The target is a DUF5071 domain-containing protein from Chitinophaga.

Target sequence: MKRYLPKQKLDMEAVEYLQTCNFADIRQDVPALLEWLQDLNWMVGDGIGDYLRPHVNEIKEDILPILLSDDDQWKYGIVICLLYTTTVKLDEAYLPVLQRMAADPVGEEKDWELDEWAEKILRKQV

Starting minibinder sequence: SEELRDRARELLEELSDREDPPRITVMKLAGAYMLAKREPSDPVDEELRAALEEAQRKYAERN

The two are predicted to dock like this:
């Protein structure tokens, strides 16, 4: 297991080490890092979000499948930690799923307020 | 922002009245704390941020 991959939800040593890593060196493990955003009560998620937030467009191929899934809790973590909070203008590839969530929330997306968050993200792009 | 503050306050009130709050509410509290950390602070915001941090620490240690 790589040193920058948390071994459990309180592994703050791994998160601290992650901050020192060059993105190109850890890119292959971004899917594993994104798994930690499934539950924002997991303390490691905050630091993982801080690390990945500038790279949201570089990792769109790993993020988009989550947004297209039925794991609405995981979508919430992605939106709060990455897509709403980033200062980077989002790649156009994100727009269709965000537009769908804003206009036609399905499953538990409404309970997570993902329609409201998606609308806020979209307004930032204009 | 005023909207974020109102949302955070409502979450704190919901949690303070409950021994076993819904998981979705606890996770929204964690989200609210993460957002509040990035806001410019004034005395009211500092008190709210501290309350969010304490609540998040309480539930993070239990989960």
């Amino acid at each position: 297991m790589k040193r920058y991959l948390p071994k459990q939800k309180l592994d703050m040593e791994a998160v601290e080490y992650l901050q020192t890593c060059n993105f190109a060196d850890i890119r292959q493990d971004v899917p594993a890092l994104l798994e930690w955003l499934q539950d924002l009560n997991w303390m490691v998620g905050d630091g993982i979000g801080d690390y990945l937030r500038p790279h949201v467009n570089e990792i769109k191929e790993d993020i988009l499948p989550i947004l297209l899934s039925d794991d609405d809790q995981w979508k919430y973590g992605i939106v709060i930690c990455l897509l709403y909070t980033t200062t980077v203008k989002l790649d156009e590839a994100y727009l269709p799923v965000l537009q769908r969530m804003a206009a036609d929330p399905v499953g538990e997306e409404k309970d997570w307020e993902l329609d409201e968050w998606a609308e806020k993200i979209l307004r930032k792009q204009v | 922002s005023e909207e974020l503050r109102d949302r955070a306050r409502e979450l704190l009130e919901e949690l303070s009245d409950r021994e076993d709050p819904p998981r979705i509410t606890v996770m929204k509290l964690a989200g609210a704390y993460m957002l509040a950390k990035r806001e410019p602070s004034d005395p009211v915001d500092e008190e709210l941020r501290a309350a969010l941090e304490e609540a998040q620490r309480k539930y993070a240690e239990r989960n």

All structures and outcomes described here were predicted computationally, and none has been tested in the laboratory.

## Design 1: p.Ile24Lys + p.Leu35Val

In the binder's second helix, Ile24 lay against target Asp111 and Trp112, and Leu35 against target Ile80, Tyr84 and Trp117. The design ranked higher than the starting sequence and became the current lead. Lys24 kept those neighbours and added a salt bridge to Asp111, while Val35 still covered the hydrophobic patch. Binder Glu39 also reached Tyr84, although binder Lys28 lost its salt bridge to Glu113. Pairing lysine with an acid probably helped, but the substitutions were not tested separately.

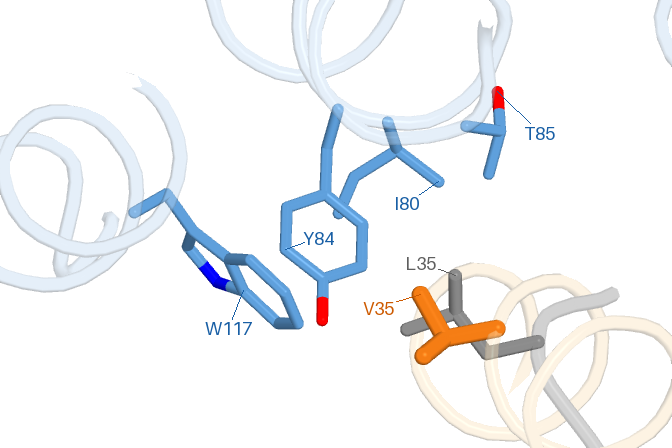
The p.Leu35Val substitution beside target Ile80, Tyr84, Thr85 and Trp117, with the old side chain gray, the new one orange and target residues blue. In every panel, a dashed line is a polar contact in that particular model; a bond that most other predictions lack is treated as absent in the text.

## Design 2: p.Gly31Phe + p.Met34Gln

On the same helix, Gly31 grazed target Leu40, Tyr76 and Ile80, and Met34 rested on Leu40 and Asp46. By the model, this design was much less likely to bind, and it could not be placed reliably on the target. Phenylalanine may have been too bulky for so close an approach, or glutamine too polar beside Leu40.

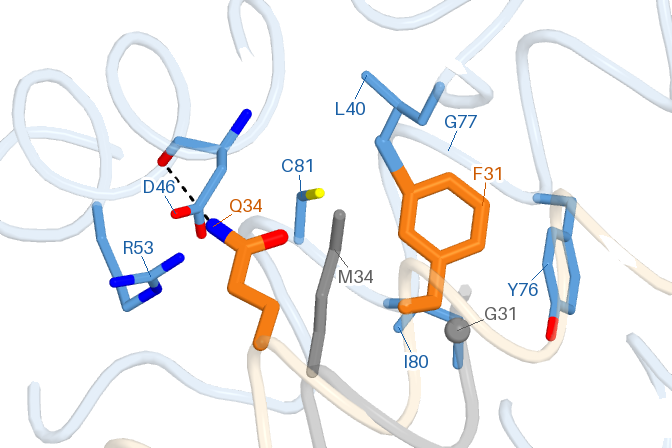
The p.Gly31Phe + p.Met34Gln substitutions among target residues including Leu40, Asp46, Tyr76 and Ile80.

## Design 3: p.Arg23Val + p.Glu39Lys

Binder Arg23 formed a salt bridge with target Asp39. Glu39, in the loop after the second helix, lay against and hydrogen-bonded to target Tyr84 and paired with Lys124. The modelled interaction got far weaker. Val23 only brushed Asn41, and Lys39 found no lasting partner. Both substitutions removed complementary charges, so either could have been responsible.

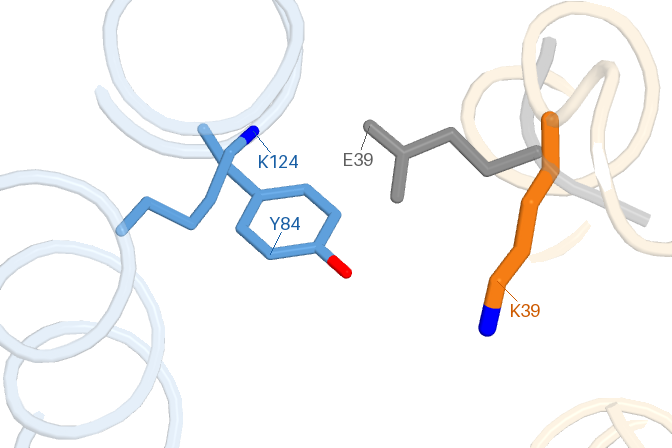
The p.Glu39Lys substitution with target Tyr84 and Lys124.

## Design 4: p.Lys28Pro

Binder Lys28 hydrogen-bonded to the backbone of target Asp111 and leaned on Trp112. The substitution was predicted to destabilize the complex severely. Pro28 hardly reached Tyr76, and binder Lys24 lost its salt bridge to Asp111. Proline cannot donate a hydrogen bond, and it probably also distorted the helix.

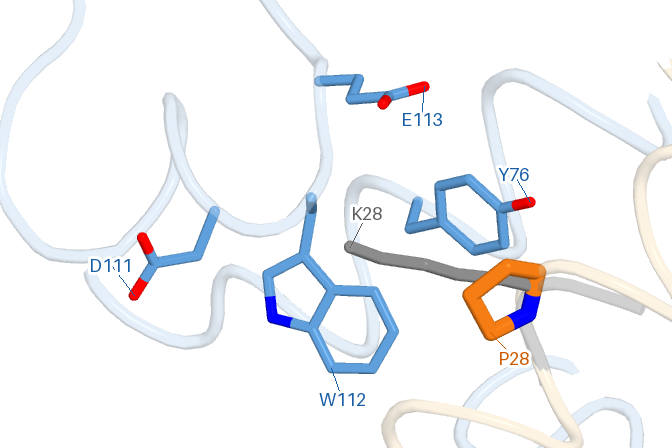
The p.Lys28Pro substitution near target Tyr76, Asp111, Trp112 and Glu113.

## Design 5: p.Leu15Tyr + p.Lys24His

Leu15, in the binder's first helix, skimmed target Asn41, while Lys24 met Trp112 and paired with Asp111. The design ranked lower than the current lead. Tyr15 made no persistent contact, and His24 retained only Trp112. Histidine is shorter and mostly uncharged, so the lost salt bridge is a plausible cause, though tyrosine may have contributed.

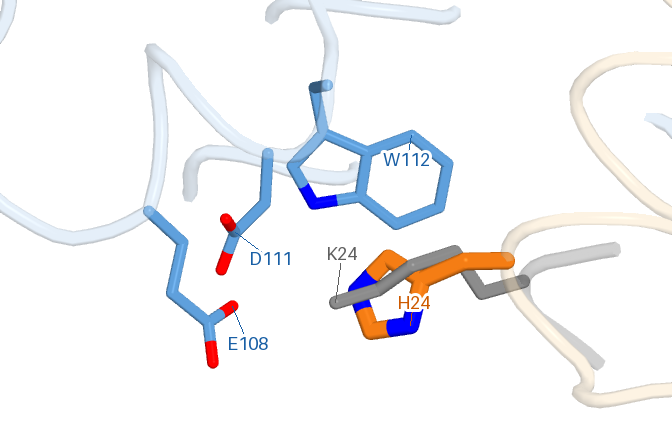
The p.Lys24His substitution with target Glu108, Asp111 and Trp112.

## Design 6: p.Met27Ala

Met27, in the binder's second helix, spread across target Asp39, Leu40, Gln73, Tyr76 and Trp112. The predicted effect was positive, and this design became the current lead. Ala27 touched only Trp112, but binder Arg23 gained a backbone hydrogen bond with Asn41, and binder Ser16 reached Met43. The smaller side chain probably let the helix settle better: a residue with many neighbours can also be crowding them.

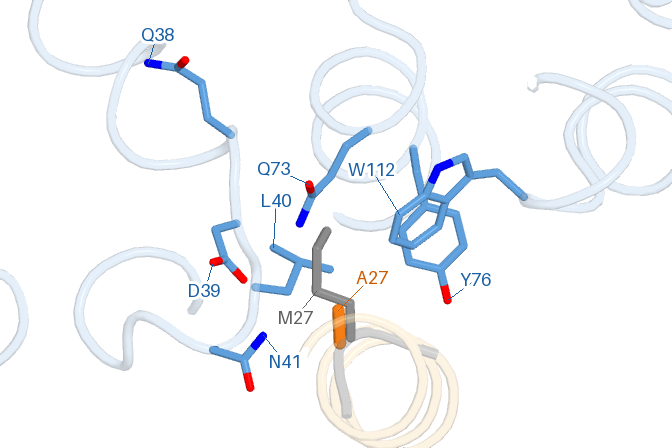
The p.Met27Ala substitution among target residues including Asp39, Leu40, Gln73, Tyr76 and Trp112.

## Design 7: p.Arg23Gln + p.Val35Ile

Binder Arg23 engaged target Asp39 and Asn41, and Val35 sat on Ile80, Tyr84 and Trp117. The modelled interaction got weaker. Gln23 offered Asp39 a hydrogen bond in place of the salt bridge. Ile35 kept valine's partners, but nearby binder Arg38 and Glu39 lost packing against Thr85 and Tyr84, respectively. Lost charge, added bulk or both may explain the decline.

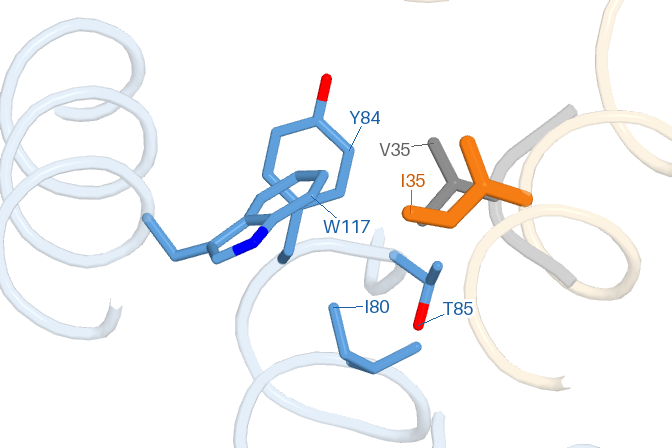
The p.Val35Ile substitution with target Ile80, Tyr84, Thr85 and Trp117.

## Design 8: p.Arg23Asn + p.Lys24Thr

These adjacent binder residues formed salt bridges with target Asp39 and Asp111, respectively. The design ranked far below the current lead. Asn23 hydrogen-bonded to Asn41 and Thr24 touched Trp112, but neither engaged an aspartate. Short, neutral side chains seemed poor replacements for long, positive ones on this acidic surface.

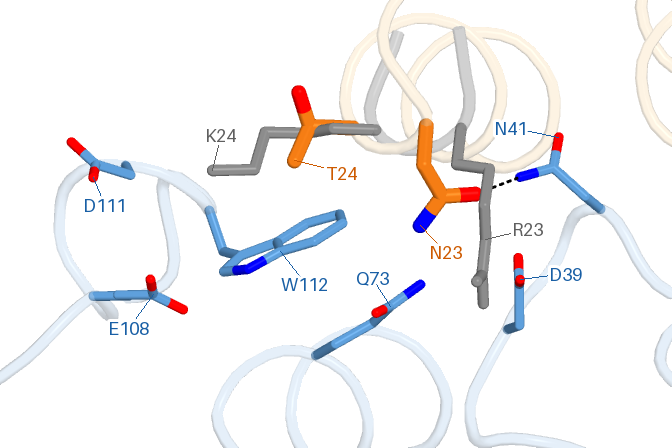
The p.Arg23Asn + p.Lys24Thr substitutions near target residues including Asp39, Asn41, Asp111 and Trp112.

## Design 9: p.Ala27Leu

Binder Ala27 contacted only target Trp112. With leucine there, the model judged binding less likely. Leu27 additionally reached Asp39 and Gln73, but binder Arg23 and Val26 lost their hold on Asn41, and Ser16 left Met43. This undid gains seen when methionine was removed, supporting the inference that bulk here holds neighbouring residues off the target.

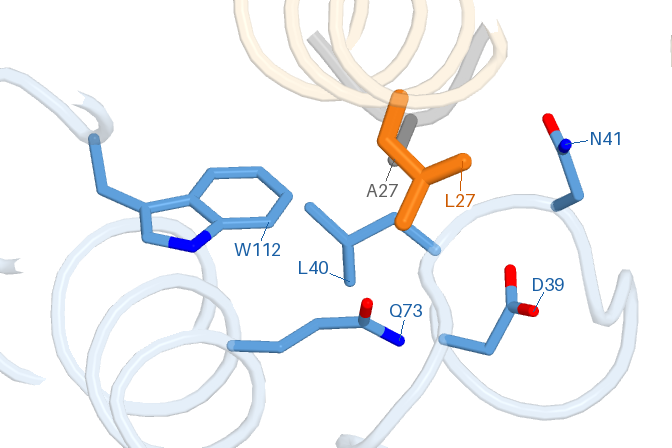
The p.Ala27Leu substitution with target Asp39, Leu40, Asn41, Gln73 and Trp112.

## Design 10: p.Tyr59Arg + p.Asn63Gln

Neither Tyr59, in the binder's third helix, nor the terminal Asn63 had a stable contact with the target. The design ranked higher and was carried forward as the current lead. The new residues also stayed clear of the target, and binder Ser16 lost touch with Met43. The contacts do not explain this improvement.

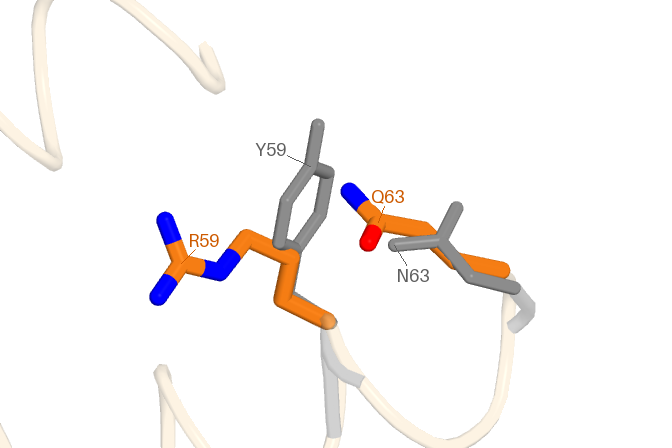
The p.Tyr59Arg + p.Asn63Gln substitutions, with no target residue near enough to be drawn.

## Design 11: p.Gly31Ala

Binder Gly31 lay just within reach of target Leu40, Tyr76 and Ile80. The predicted effect was essentially neutral, so the current lead kept glycine. Ala31 nestled against Tyr76 and Ile80. There appeared to be room for a methyl group, but little reward for adding it.

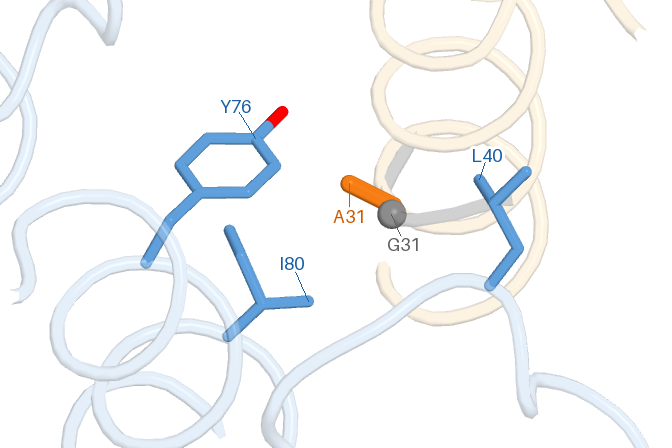
The p.Gly31Ala substitution facing target Leu40, Tyr76 and Ile80.

## Design 12: p.Arg5Leu

Arg5, in the binder's first helix, had no regular partner on the target. The ranking stayed about the same, and the substitution was not kept. Leu5 had no partner either, consistent with a position outside the interface.

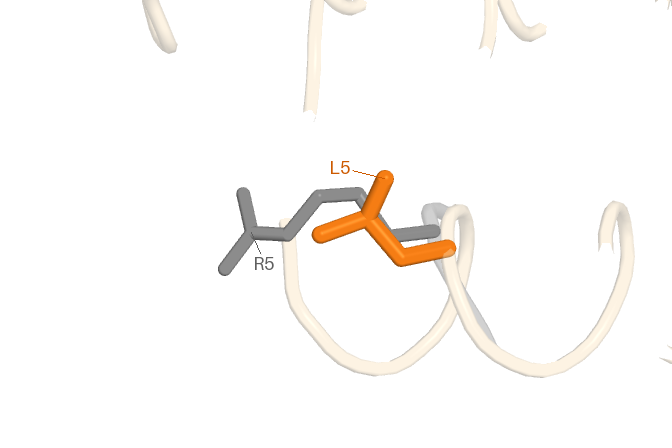
The p.Arg5Leu substitution, with no target residue close enough to show.

## Design 13: p.Lys24Ile + p.Val35Phe

Binder Lys24 engaged target Asp111 and Trp112, while Val35 occupied the Ile80, Tyr84 and Trp117 patch. Together the substitutions were predicted to destabilize the complex greatly. Ile24 touched the same residues without a salt bridge, and Phe35 extended to Thr85. Binder Arg23 lost its bonds to Asp39 and Asn41. The large ring may have nudged the helix, compounding the loss of charge.

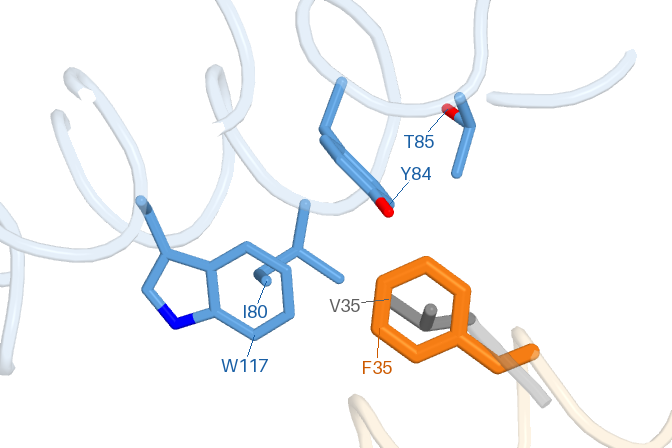
The p.Val35Phe substitution against target Ile80, Tyr84, Thr85 and Trp117.

## Design 14: p.Ala27Ser + p.Val35Ile

Binder Ala27 rested on target Trp112, and Val35 on Ile80, Tyr84 and Trp117. The predicted effect was negative. Ser27 added a hydrogen bond to Asp39 and Ile35 kept the same neighbours, yet binder Arg23 lost its bond with Asn41. As in design 7, binder Glu39 no longer lay against Tyr84, which casts suspicion on isoleucine without clearing serine.

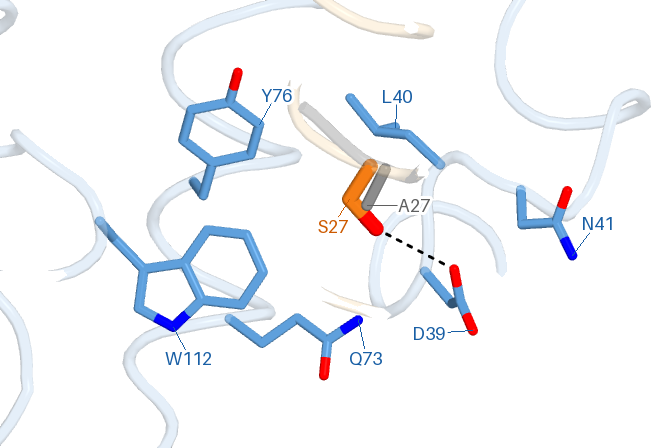
The p.Ala27Ser substitution among target residues including Asp39, Asn41 and Trp112.

## Design 15: p.Pro40Gly

Pro40, in the loop after the binder's second helix, made no sustained target contact. The modelled interaction got much weaker. Gly40 made none either, but binder Glu39 and Glu47 lost their salt bridges to target Lys124 and Lys120. Proline's rigidity probably helped hold those acids in place.

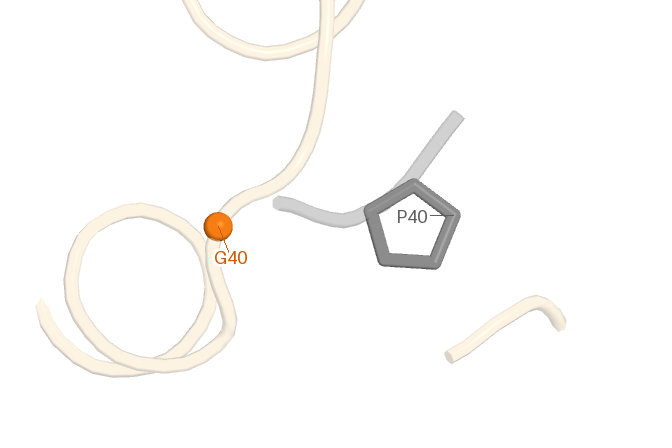
The p.Pro40Gly substitution, with the old binder overlaid on the new pose and no target residue near enough to be drawn.

## Design 16: p.Ala30Val + p.Glu47Asp

Binder Ala30 met target Leu40, and Glu47, in the third helix, paired with target Lys120. The design ranked much lower, and the binder shifted on the target. Val30 still touched Leu40, but Asp47 had no consistent partner, and binder Glu39 separated from Lys124. Aspartate may have been too short, or branched valine too large.

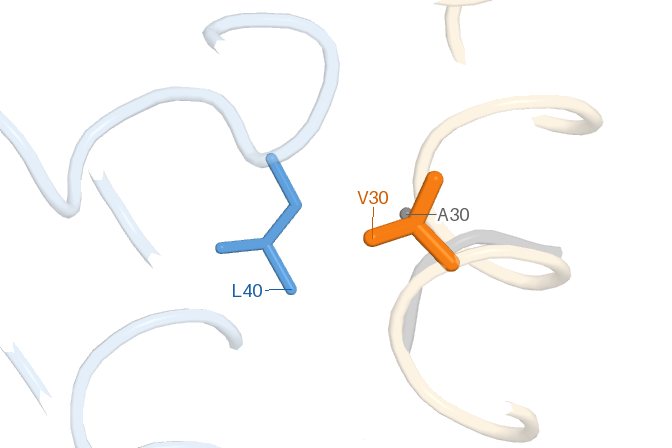
The p.Ala30Val substitution next to target Leu40.

## Design 17: p.Glu39Arg

Binder Glu39 contacted target Tyr84 and formed a salt bridge with Lys124. According to the model, the substitution made binding far less likely. Arg39 held no lasting contact, and binder Glu47 lost Lys120. This isolated charge reversal echoed design 3, suggesting that the target's lysines repel a positive residue here.

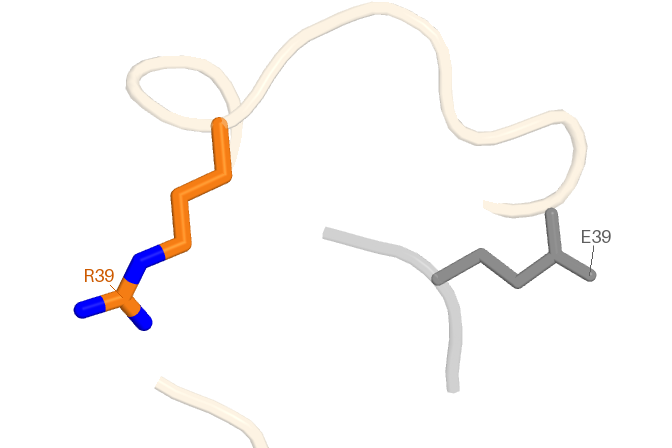
The p.Glu39Arg substitution, with the old binder superimposed on the new pose and no target residue close enough to show.

## What the predictions favor

Design 10 was the best overall, ranking far above the start with a confidently predicted interface. It carried p.Ile24Lys + p.Met27Ala + p.Leu35Val + p.Tyr59Arg + p.Asn63Gln.

Final sequence: SEELRDRARELLEELSDREDPPRKTVAKLAGAYMVAKREPSDPVDEELRAALEEAQRKRAERQ

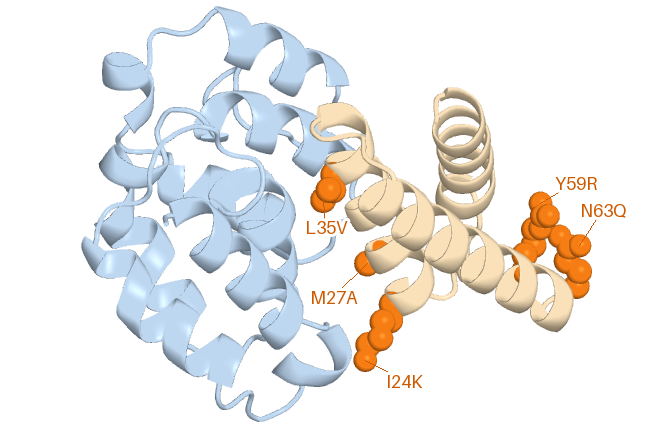
The final complex, with the target pale blue, the binder pale orange and side chains that differ from the start shown as orange spheres.

The predictions favor a binder whose second helix carries the interface, with compact side chains at its centre. Alanine suited position 27 against target Trp112, and glycine or alanine suited position 31. Ala30 and Met34 covered target Leu40, and Val35 covered Ile80, Tyr84 and Trp117, although changes at these positions were only tested in combination.

Around that centre, the predictions favor long, complementary charges: binder Arg23 for target Asp39, Lys24 for Asp111, Glu39 for Lys124 and Glu47 for Lys120. Binder Lys28 bonded to the Asp111 backbone, while the untested Lys37 and Arg38 met the acidic patch at Asp46 and Asp50.

The model disfavored bulk at binder position 27, proline at 28, positive charge at 39 and glycine in place of Pro40. Designs that neutralized position 23 or 24, or enlarged Val35, also ranked lower. An added contact was a poor guide by itself, because it often came with the loss of others nearby.